Fitting a nanobody to an acidic helical face of dynein light chain

This site on dynein light chain from Thripinae posed an awkward chemical problem, because its few nonpolar residues lay among charged ones. A binder had to cover that greasy surface without stranding the nearby carboxylates away from water or a polar partner.

The target sequence was: MATELDDDKRFSNDEVMAIINECIDNTIGERSYSNENASSWSKTIAAECIKNLNKLEKPYKYTMTCSIMQKNGAGVHSASSCYWDNCNDAVCSVHWENETAHCIVNVFGFAL

The starting nanobody (VHH) was: EVQLVESGGGLVQAGGSLRLSCVASGITSKLGLMAWYRQPPGNERDWVATIYDKLTRYADSVKGRFTVSRDNAKNTLYLQMNSLEPEDTATYYCWDIMRDIWGQGTLVTVSS

Predicted complex (target, then binder):
Amino acid sequence: MATELDDDKRFSNDEVMAIINECIDNTIGERSYSNENASSWSKTIAAECIKNLNKLEKPYKYTMTCSIMQKNGAGVHSASSCYWDNCNDAVCSVHWENETAHCIVNVFGFAL
Amino acid sequence: EVQLVESGGGLVQAGGSLRLSCVASGITSKLGLMAWYRQPPGNERDWVATIYDKLTRYADSVKGRFTVSRDNAKNTLYLQMNSLEPEDTATYYCWDIMRDIWGQGTLVTVSS
């Protein structure tokens, strides 16, 4: 049974979105898609996102997914669903893109 | 190498205002995710505010009194502090979260 968290300890969608975007920008930026790059980028983005989320020292366990897709005219749709603590638990989803790639990141925060 | 230098601290009477600056040097790209923290005498550092692009968040204790902003042309982060209280007395630090670089701090003393 989780108690309601104070605002300064709560998952902030804006703050998490900022971390996600910075991690993607620093890792991919204007670089062009290749299968080799995408593999390395996804691992780096995931690691850096978790590292920076932990710096906030909020009472959360985090999980995340990072998907990188080549821009080739095909559509993509992504969805998620959770059965969790509606009061404190949250998700932040970011769809980032440059000229050659899409990057979709989901960060799930589960309050302790 | 990126360096952060805070300035603008000093002695001020309760109810007064101060504007702090954090100038970043050695930057090859724009400022990203930035924060202000403060360390009251004899205590741990406390979060004050975070800014990413135009998105801002504030600790409950400073909401409505403090405003964080940035000037990207000057690579400078600001903290406008209004309606200061003795409890705001602290050394104020800026933090470049993604680069994990802290400034040296500027002391603010608020007297009753």

Numbering runs sequentially along each chain, not by an antibody scheme. All structures and effects on binding here are computed guesses, presumably reasonable but never measured.

At the start, the binder's CDR2 faced target Ser12, Asp14, Glu15, Ala18 and Glu22, while Leu33 in CDR1 rested on target Ile19. CDR3 reached across target Glu22, Cys23, Asn52 and Lys55. Each round made replacements in the incumbent, meaning the best design so far.

Round 1 tried L55W, under which interaction with the target was predicted to be favored. In CDR2, Leu55 had lain against target Asp14 alone. Tryptophan covered target Glu15 too and hydrogen bonded to Asp14, so its broad ring and NH donor probably suited this acidic patch. The variant became the incumbent.

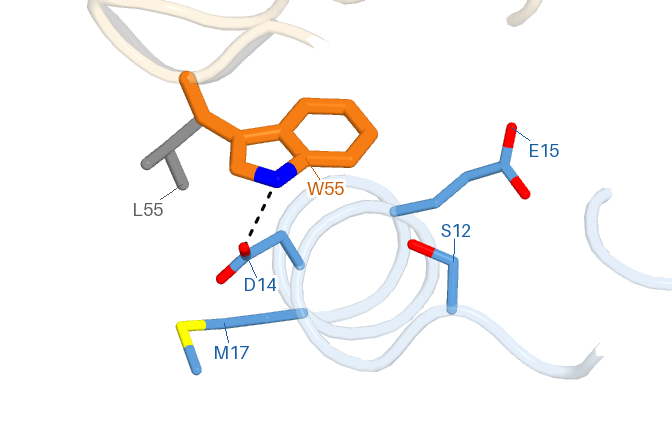
L55W near target Ser12, Asp14, Glu15 and Met17, with the old side chain gray, the new one orange and target residues blue. Each close-up shows one of several predicted models, with close polar atoms joined by dashes; some don't hold up in repeat predictions, and the text doesn't count them.

Round 2 combined K54S, W55L and I97Y, giving a worse predicted binder than the incumbent. Binder Lys54 had made no lasting contact, Trp55 had covered target Asp14 and Glu15, and the Ile97 backbone in CDR3 had bonded to target Lys55. The variant could not be placed reliably, so contacts could not explain the loss.

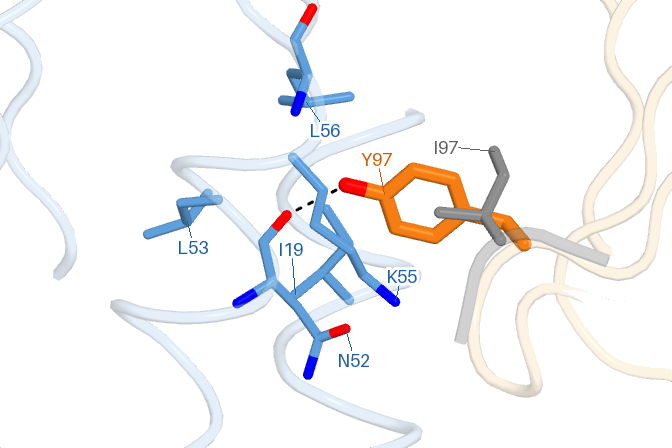
I97Y near target Ile19, Asn52, Lys55 and Leu56.

In round 3, Y52H with I97F seemed to favor complex formation strongly in the prediction. His52 in CDR2 kept tyrosine's contact with target Ala18 and its hydrogen bond to Glu22. Binder Phe97 retained the backbone bond and settled against target Ile19, Asn52, Lys55 and Leu56. Elsewhere, binder Arg57 gained a salt bridge to target Glu15, and binder Leu33 left target Ile19. Covering nonpolar surface with a phenyl ring was a plausible benefit, although neither replacement was tested alone. Both were carried forward.

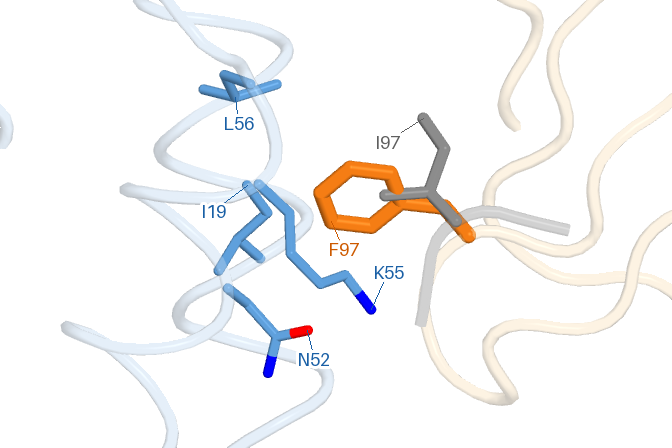
I97F beside target Ile19, Asn52, Lys55 and Leu56.

Under R57L, in round 4, binding was expected to be heavily disfavored. Arg57 in CDR2 had bonded to the backbone of target Asp7, leaned on Ser12 and paired with Glu15. Leucine merely touched Glu15, and binder Trp95 and Met98 lost contacts as well. It probably offered too little in exchange for arginine's reach and polar bonds.

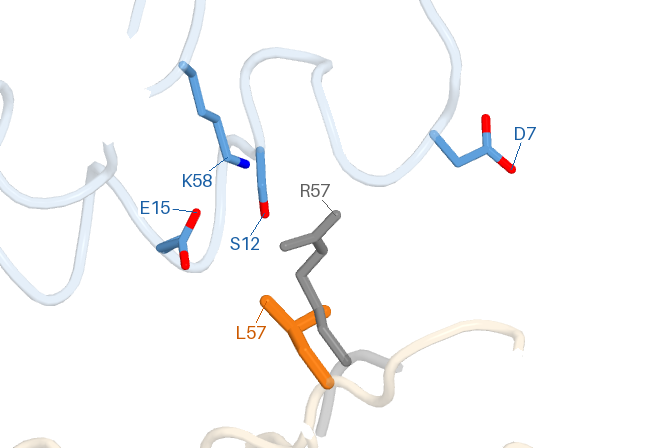
R57L with target Asp7, Ser12, Glu15 and Lys58.

Round 5 tested R57W, a far worse predicted binder than the incumbent. Arginine's salt bridge to target Glu15 was necessarily gone, which may have mattered in this background, but no trustworthy arrangement emerged to show what tryptophan did instead.

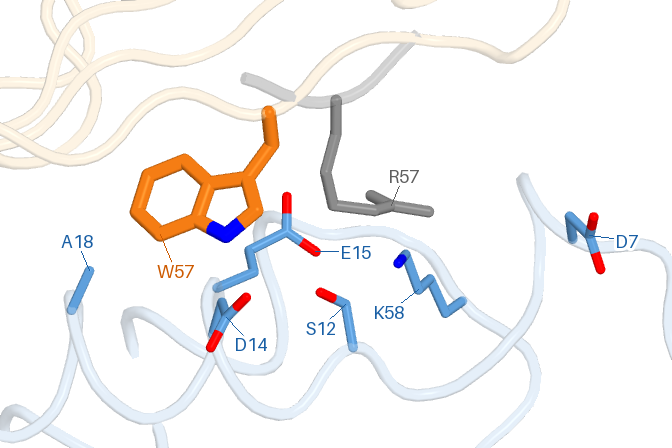
R57W with target Asp7, Ser12, Asp14 and Glu15.

In round 6, G32A, R57W and Y58T together appeared to weaken the modelled complex greatly. Ala32 in CDR1 pressed on target Glu22, which glycine had only grazed, while binder Thr58 lost tyrosine's faint contact with target Asp8. Binder Trp57 lay over target Asp14 and Glu15 without arginine's polar bonds, and its neighbor Trp55 lost Glu15. The tryptophans may have competed for one patch, though the three replacements could not be judged separately.

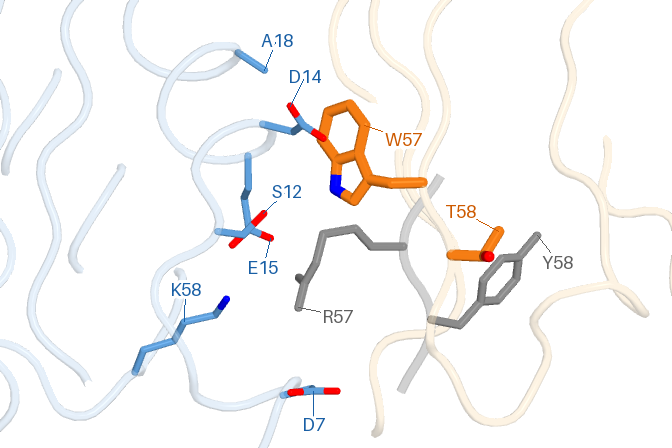
R57W and Y58T near target Asp7, Ser12, Asp14 and Glu15.

Round 7 paired M98L with D100Y, and interaction was predicted to be strongly disfavored. In CDR3, Met98 had fitted against target Ile19, Glu22 and Asn52, whereas Asp100 had just brushed target Lys55. Branched leucine might have fitted less well than flexible methionine, but without a dependable pose, either replacement could have been responsible.

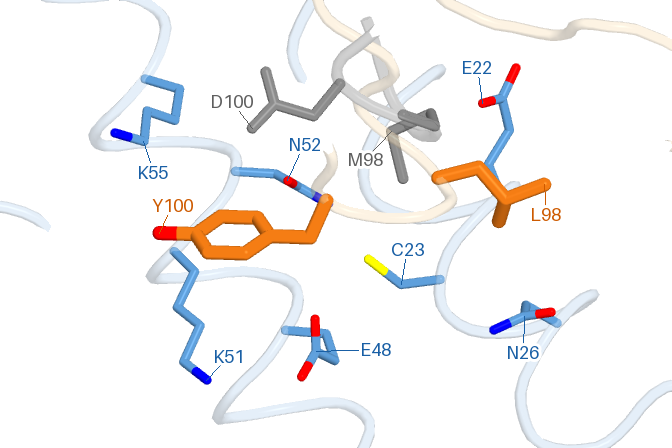
M98L and D100Y near target Glu22, Cys23, Asn52 and Lys55.

Round 8 made the reversion W55L, yielding a much poorer computed binder. Binder Trp55 had spanned target Asp14 and Glu15, and leucine reached only Asp14. Binder Arg57 also lost its close fit against Glu15. As in round 1, the larger ring seemed useful while arginine occupied position 57.

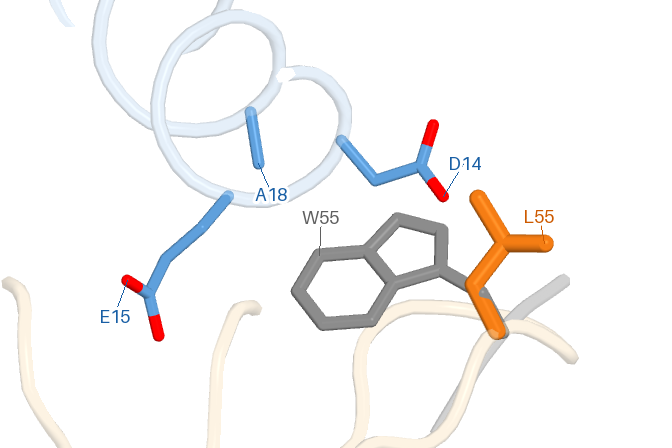
W55L beside target Asp14, Glu15 and Ala18.

In round 9, F97W seemed to disfavor the predicted complex relative to the incumbent. Tryptophan met the same target residues as phenylalanine and added a hydrogen bond to the target Asn52 backbone. Binder Met98, however, moved from target Ile19 to Cys23. The extra bulk may have disturbed its neighbor at a cost the new bond did not repay.

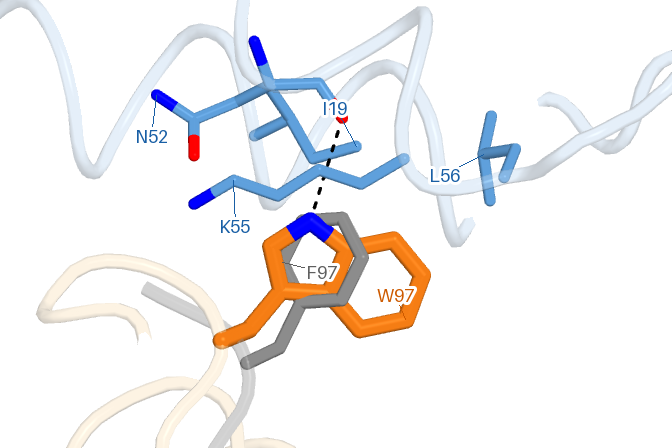
F97W among target Ile19, Asn52, Lys55 and Leu56.

Round 10 combined W55L, R57W and W95G, under which interaction was predicted to be favored. Binder Leu55 kept only target Asp14, while Trp57 gave up arginine's salt bridge, covered target Asp14 and Glu15, and hydrogen bonded to Ser12. Gly95 in CDR3 lost tryptophan's contact with target Lys55. Binder His52 sat more snugly on target Glu22, but binder Phe97 left target Ile19 and Asn52, and framework Trp47 left target Asp8.

Both W55L and R57W had fared very badly alone, so context mattered. Perhaps the smaller residue at 55 made room for tryptophan at 57, or Gly95 let the binder settle differently. All three passed into the new incumbent.

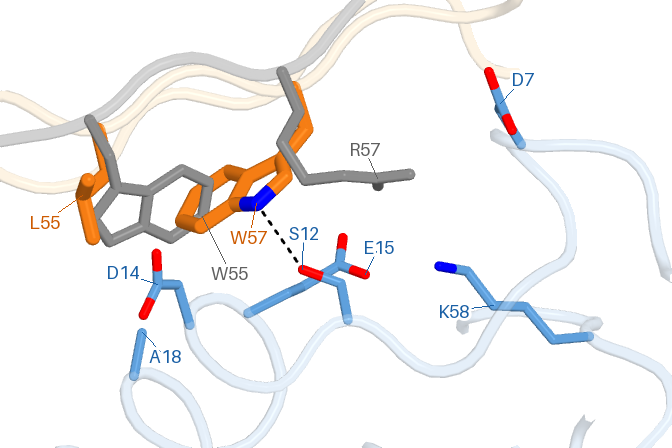
R57W and W55L near target Ser12, Asp14, Glu15 and Ala18.

Round 11 tried L33S, a far worse predicted binder. Leu33 in CDR1 had by then been covering target Ala18 and Ile19. Serine instead hydrogen bonded to target Glu22, the pose shifted, and binder His52 lost both its bond to that glutamate and its contact with Ala18. A nonpolar side chain at 33 probably helped hold the binder in register.

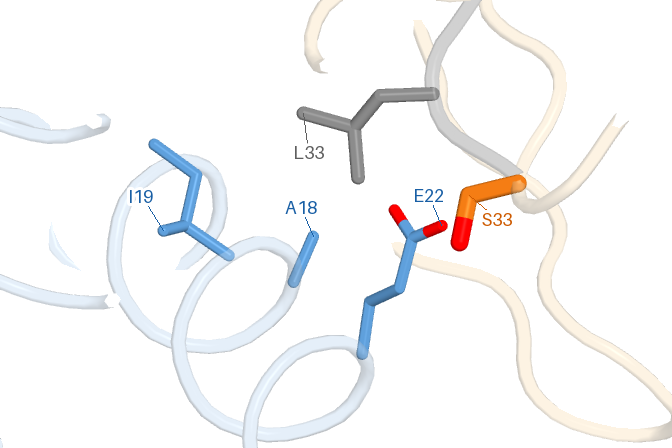
L33S with target Ala18, Ile19 and Glu22.

In round 12, L33F with L55V appeared to hinder modelled complex formation. Binder Phe33 retained target Ala18 and Ile19 and added Glu15, but the shorter Val55 scarcely reached target Asp14, where leucine had rested. Either crowding at 33 or lost reach at 55 could have accounted for this.

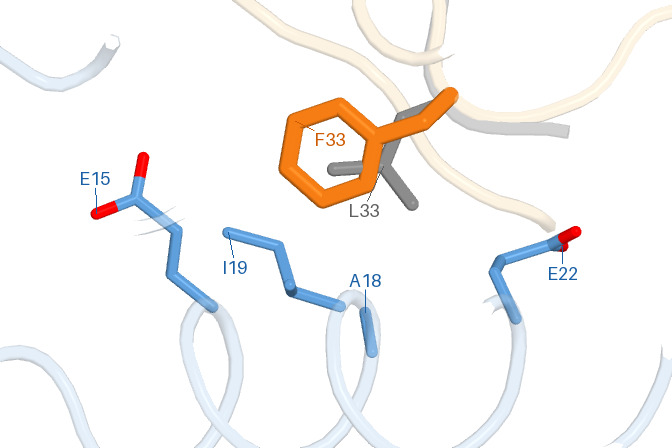
L33F with target Glu15, Ala18, Ile19 and Glu22.

Under L55F, in round 13, interaction was expected to be essentially unaffected. Phenylalanine lay against target Asp14 just as leucine had, and its ring found no further partner. The incumbent kept Leu55.

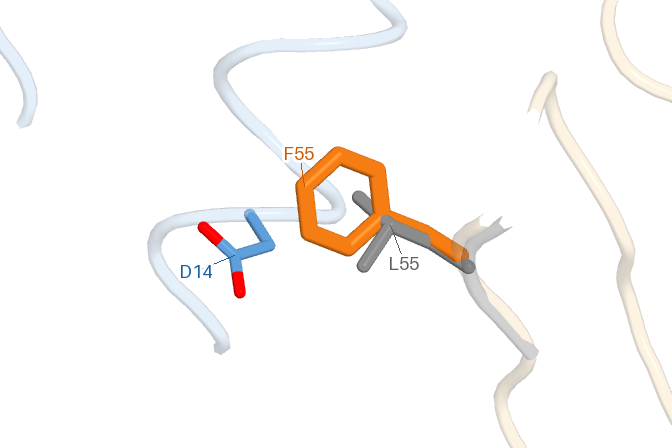
L55F beside target Asp14.

Round 14 tested F97Y, which was computed to bind less well than the incumbent. Binder Phe97 had rested on target Lys55 and Leu56. Tyrosine also reached target Ile19 and Asn52 and bonded to the backbones of Asn52 and Leu56. These added contacts did not explain the decline, though taking a hydroxyl out of water may have cost more than the bonds returned.

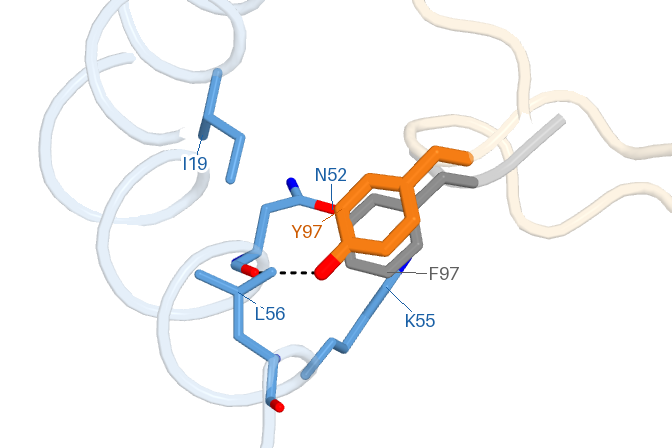
F97Y among target Ile19, Asn52, Lys55 and Leu56.

In round 15, G32R, L55H and M98D seemed to disfavor the predicted complex sharply. Binder Gly32 had skimmed target Glu22, Leu55 had touched target Asp14, and Met98 had bridged target Ile19, Glu22 and Asn52. No reliable pose resulted. Putting a carboxylate beside target Ile19 and Glu22 looked chemically unfavorable, but that replacement was not isolated.

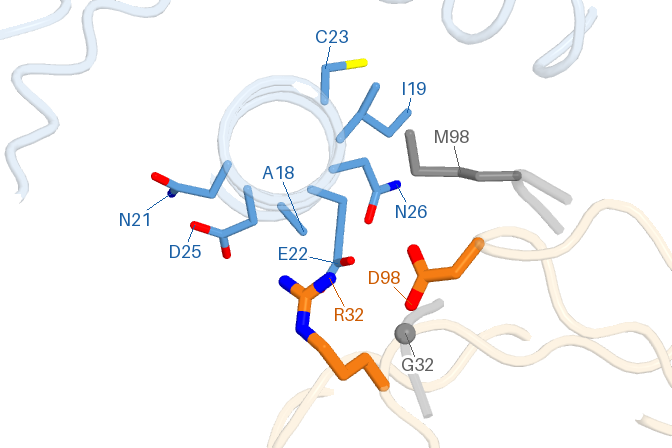
M98D and G32R, laid onto the earlier design's pose, near target Ala18, Ile19, Glu22 and Asp25.

Round 16 introduced Y58W, under which interaction was predicted to be disfavored. Either ring at this CDR2 position only grazed target Asp8. Binder Trp57, however, switched its hydrogen bond from target Ser12 to Glu15, and binder Lys30 gained a salt bridge to target Glu22. The harm may have been indirect, arising from the change at Trp57.

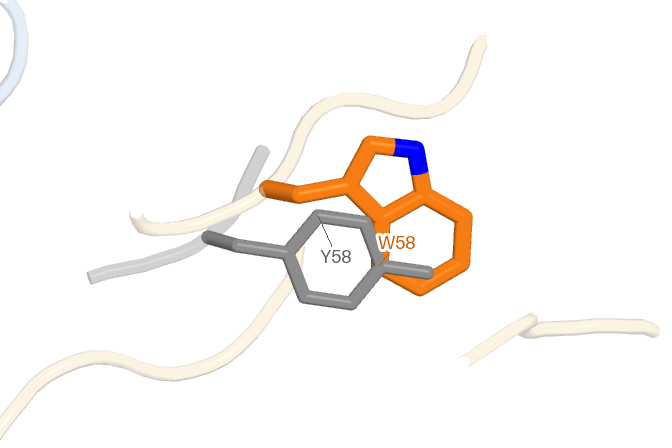
Y58W, with no target residue close enough to be drawn.

Round 17 tried F97E, a much weaker predicted binder. Phenylalanine had covered target Lys55 and Leu56, and the glutamate variant could not be positioned with confidence. Despite the nearby lysine, a charged group was presumably a poor match for surface that a nonpolar ring had covered.

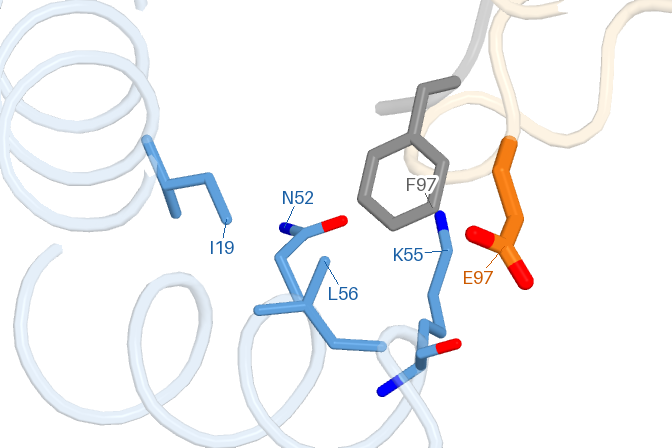
F97E, laid onto the earlier design's pose, with target Ile19, Asn52, Lys55 and Leu56.

In round 18, L33N with A59L appeared to impair modelled complex formation severely. Binder Leu33 had covered target Ala18 and Ile19, while Ala59 in CDR2 had hardly met target Asp8. The variant had no convincing placement. A polar residue at 33 echoed round 11, although added bulk at 59 could also have contributed.

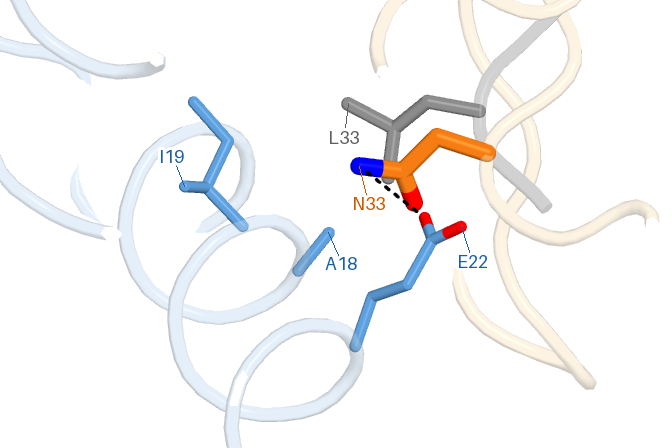
L33N near target Ala18, Ile19 and Glu22.

The best design overall was the one from round 10. It carried Y52H, R57W, W95G and I97F, with position 55 back to leucine, and was predicted to bind far better than the start, through a confidently modelled interface.

Its sequence was: EVQLVESGGGLVQAGGSLRLSCVASGITSKLGLMAWYRQPPGNERDWVATIHDKLTWYADSVKGRFTVSRDNAKNTLYLQMNSLEPEDTATYYCGDFMRDIWGQGTLVTVSS

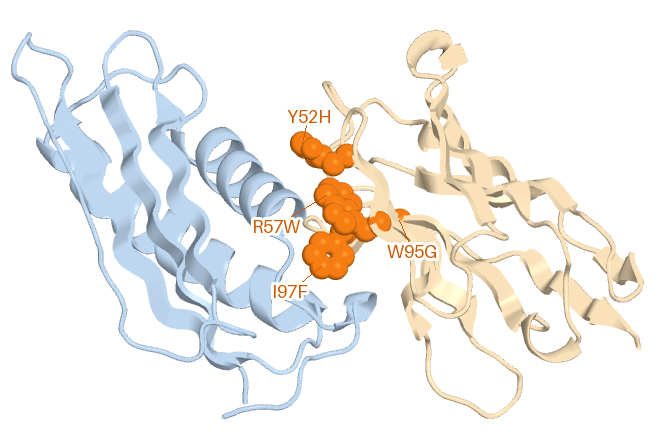
The whole final complex, with the target pale blue, the binder pale orange and side chains that differ from the start as orange spheres.

For this target, the predictions favored nonpolar side chains over the helices, with hydrogen bonding groups alongside. Binder Leu33 covered target Ala18 and Ile19, Met98 spanned target Ile19, Glu22 and Asn52, and Phe97 lay on target Lys55 and Leu56, outperforming tryptophan, tyrosine and glutamate. Binder His52 supplied a polar partner for target Glu22. Over target Asp14 and Glu15, the favored binder combinations were Trp55 with Arg57 or, better, Leu55 with Trp57 and Gly95, so these positions were best judged together.

The predictions argued against small polar residues at binder position 33, acid at 97 and possibly 98, extra bulk at 58, and replacing Arg57 while Trp55 remained. Extra hydrogen bonds did not reliably improve predicted binding. Framework Asp60 bonded to target Asp8 through its backbone but still sat near the like charges of target Asp6, Asp7 and Asp8, a possible liability that went untested.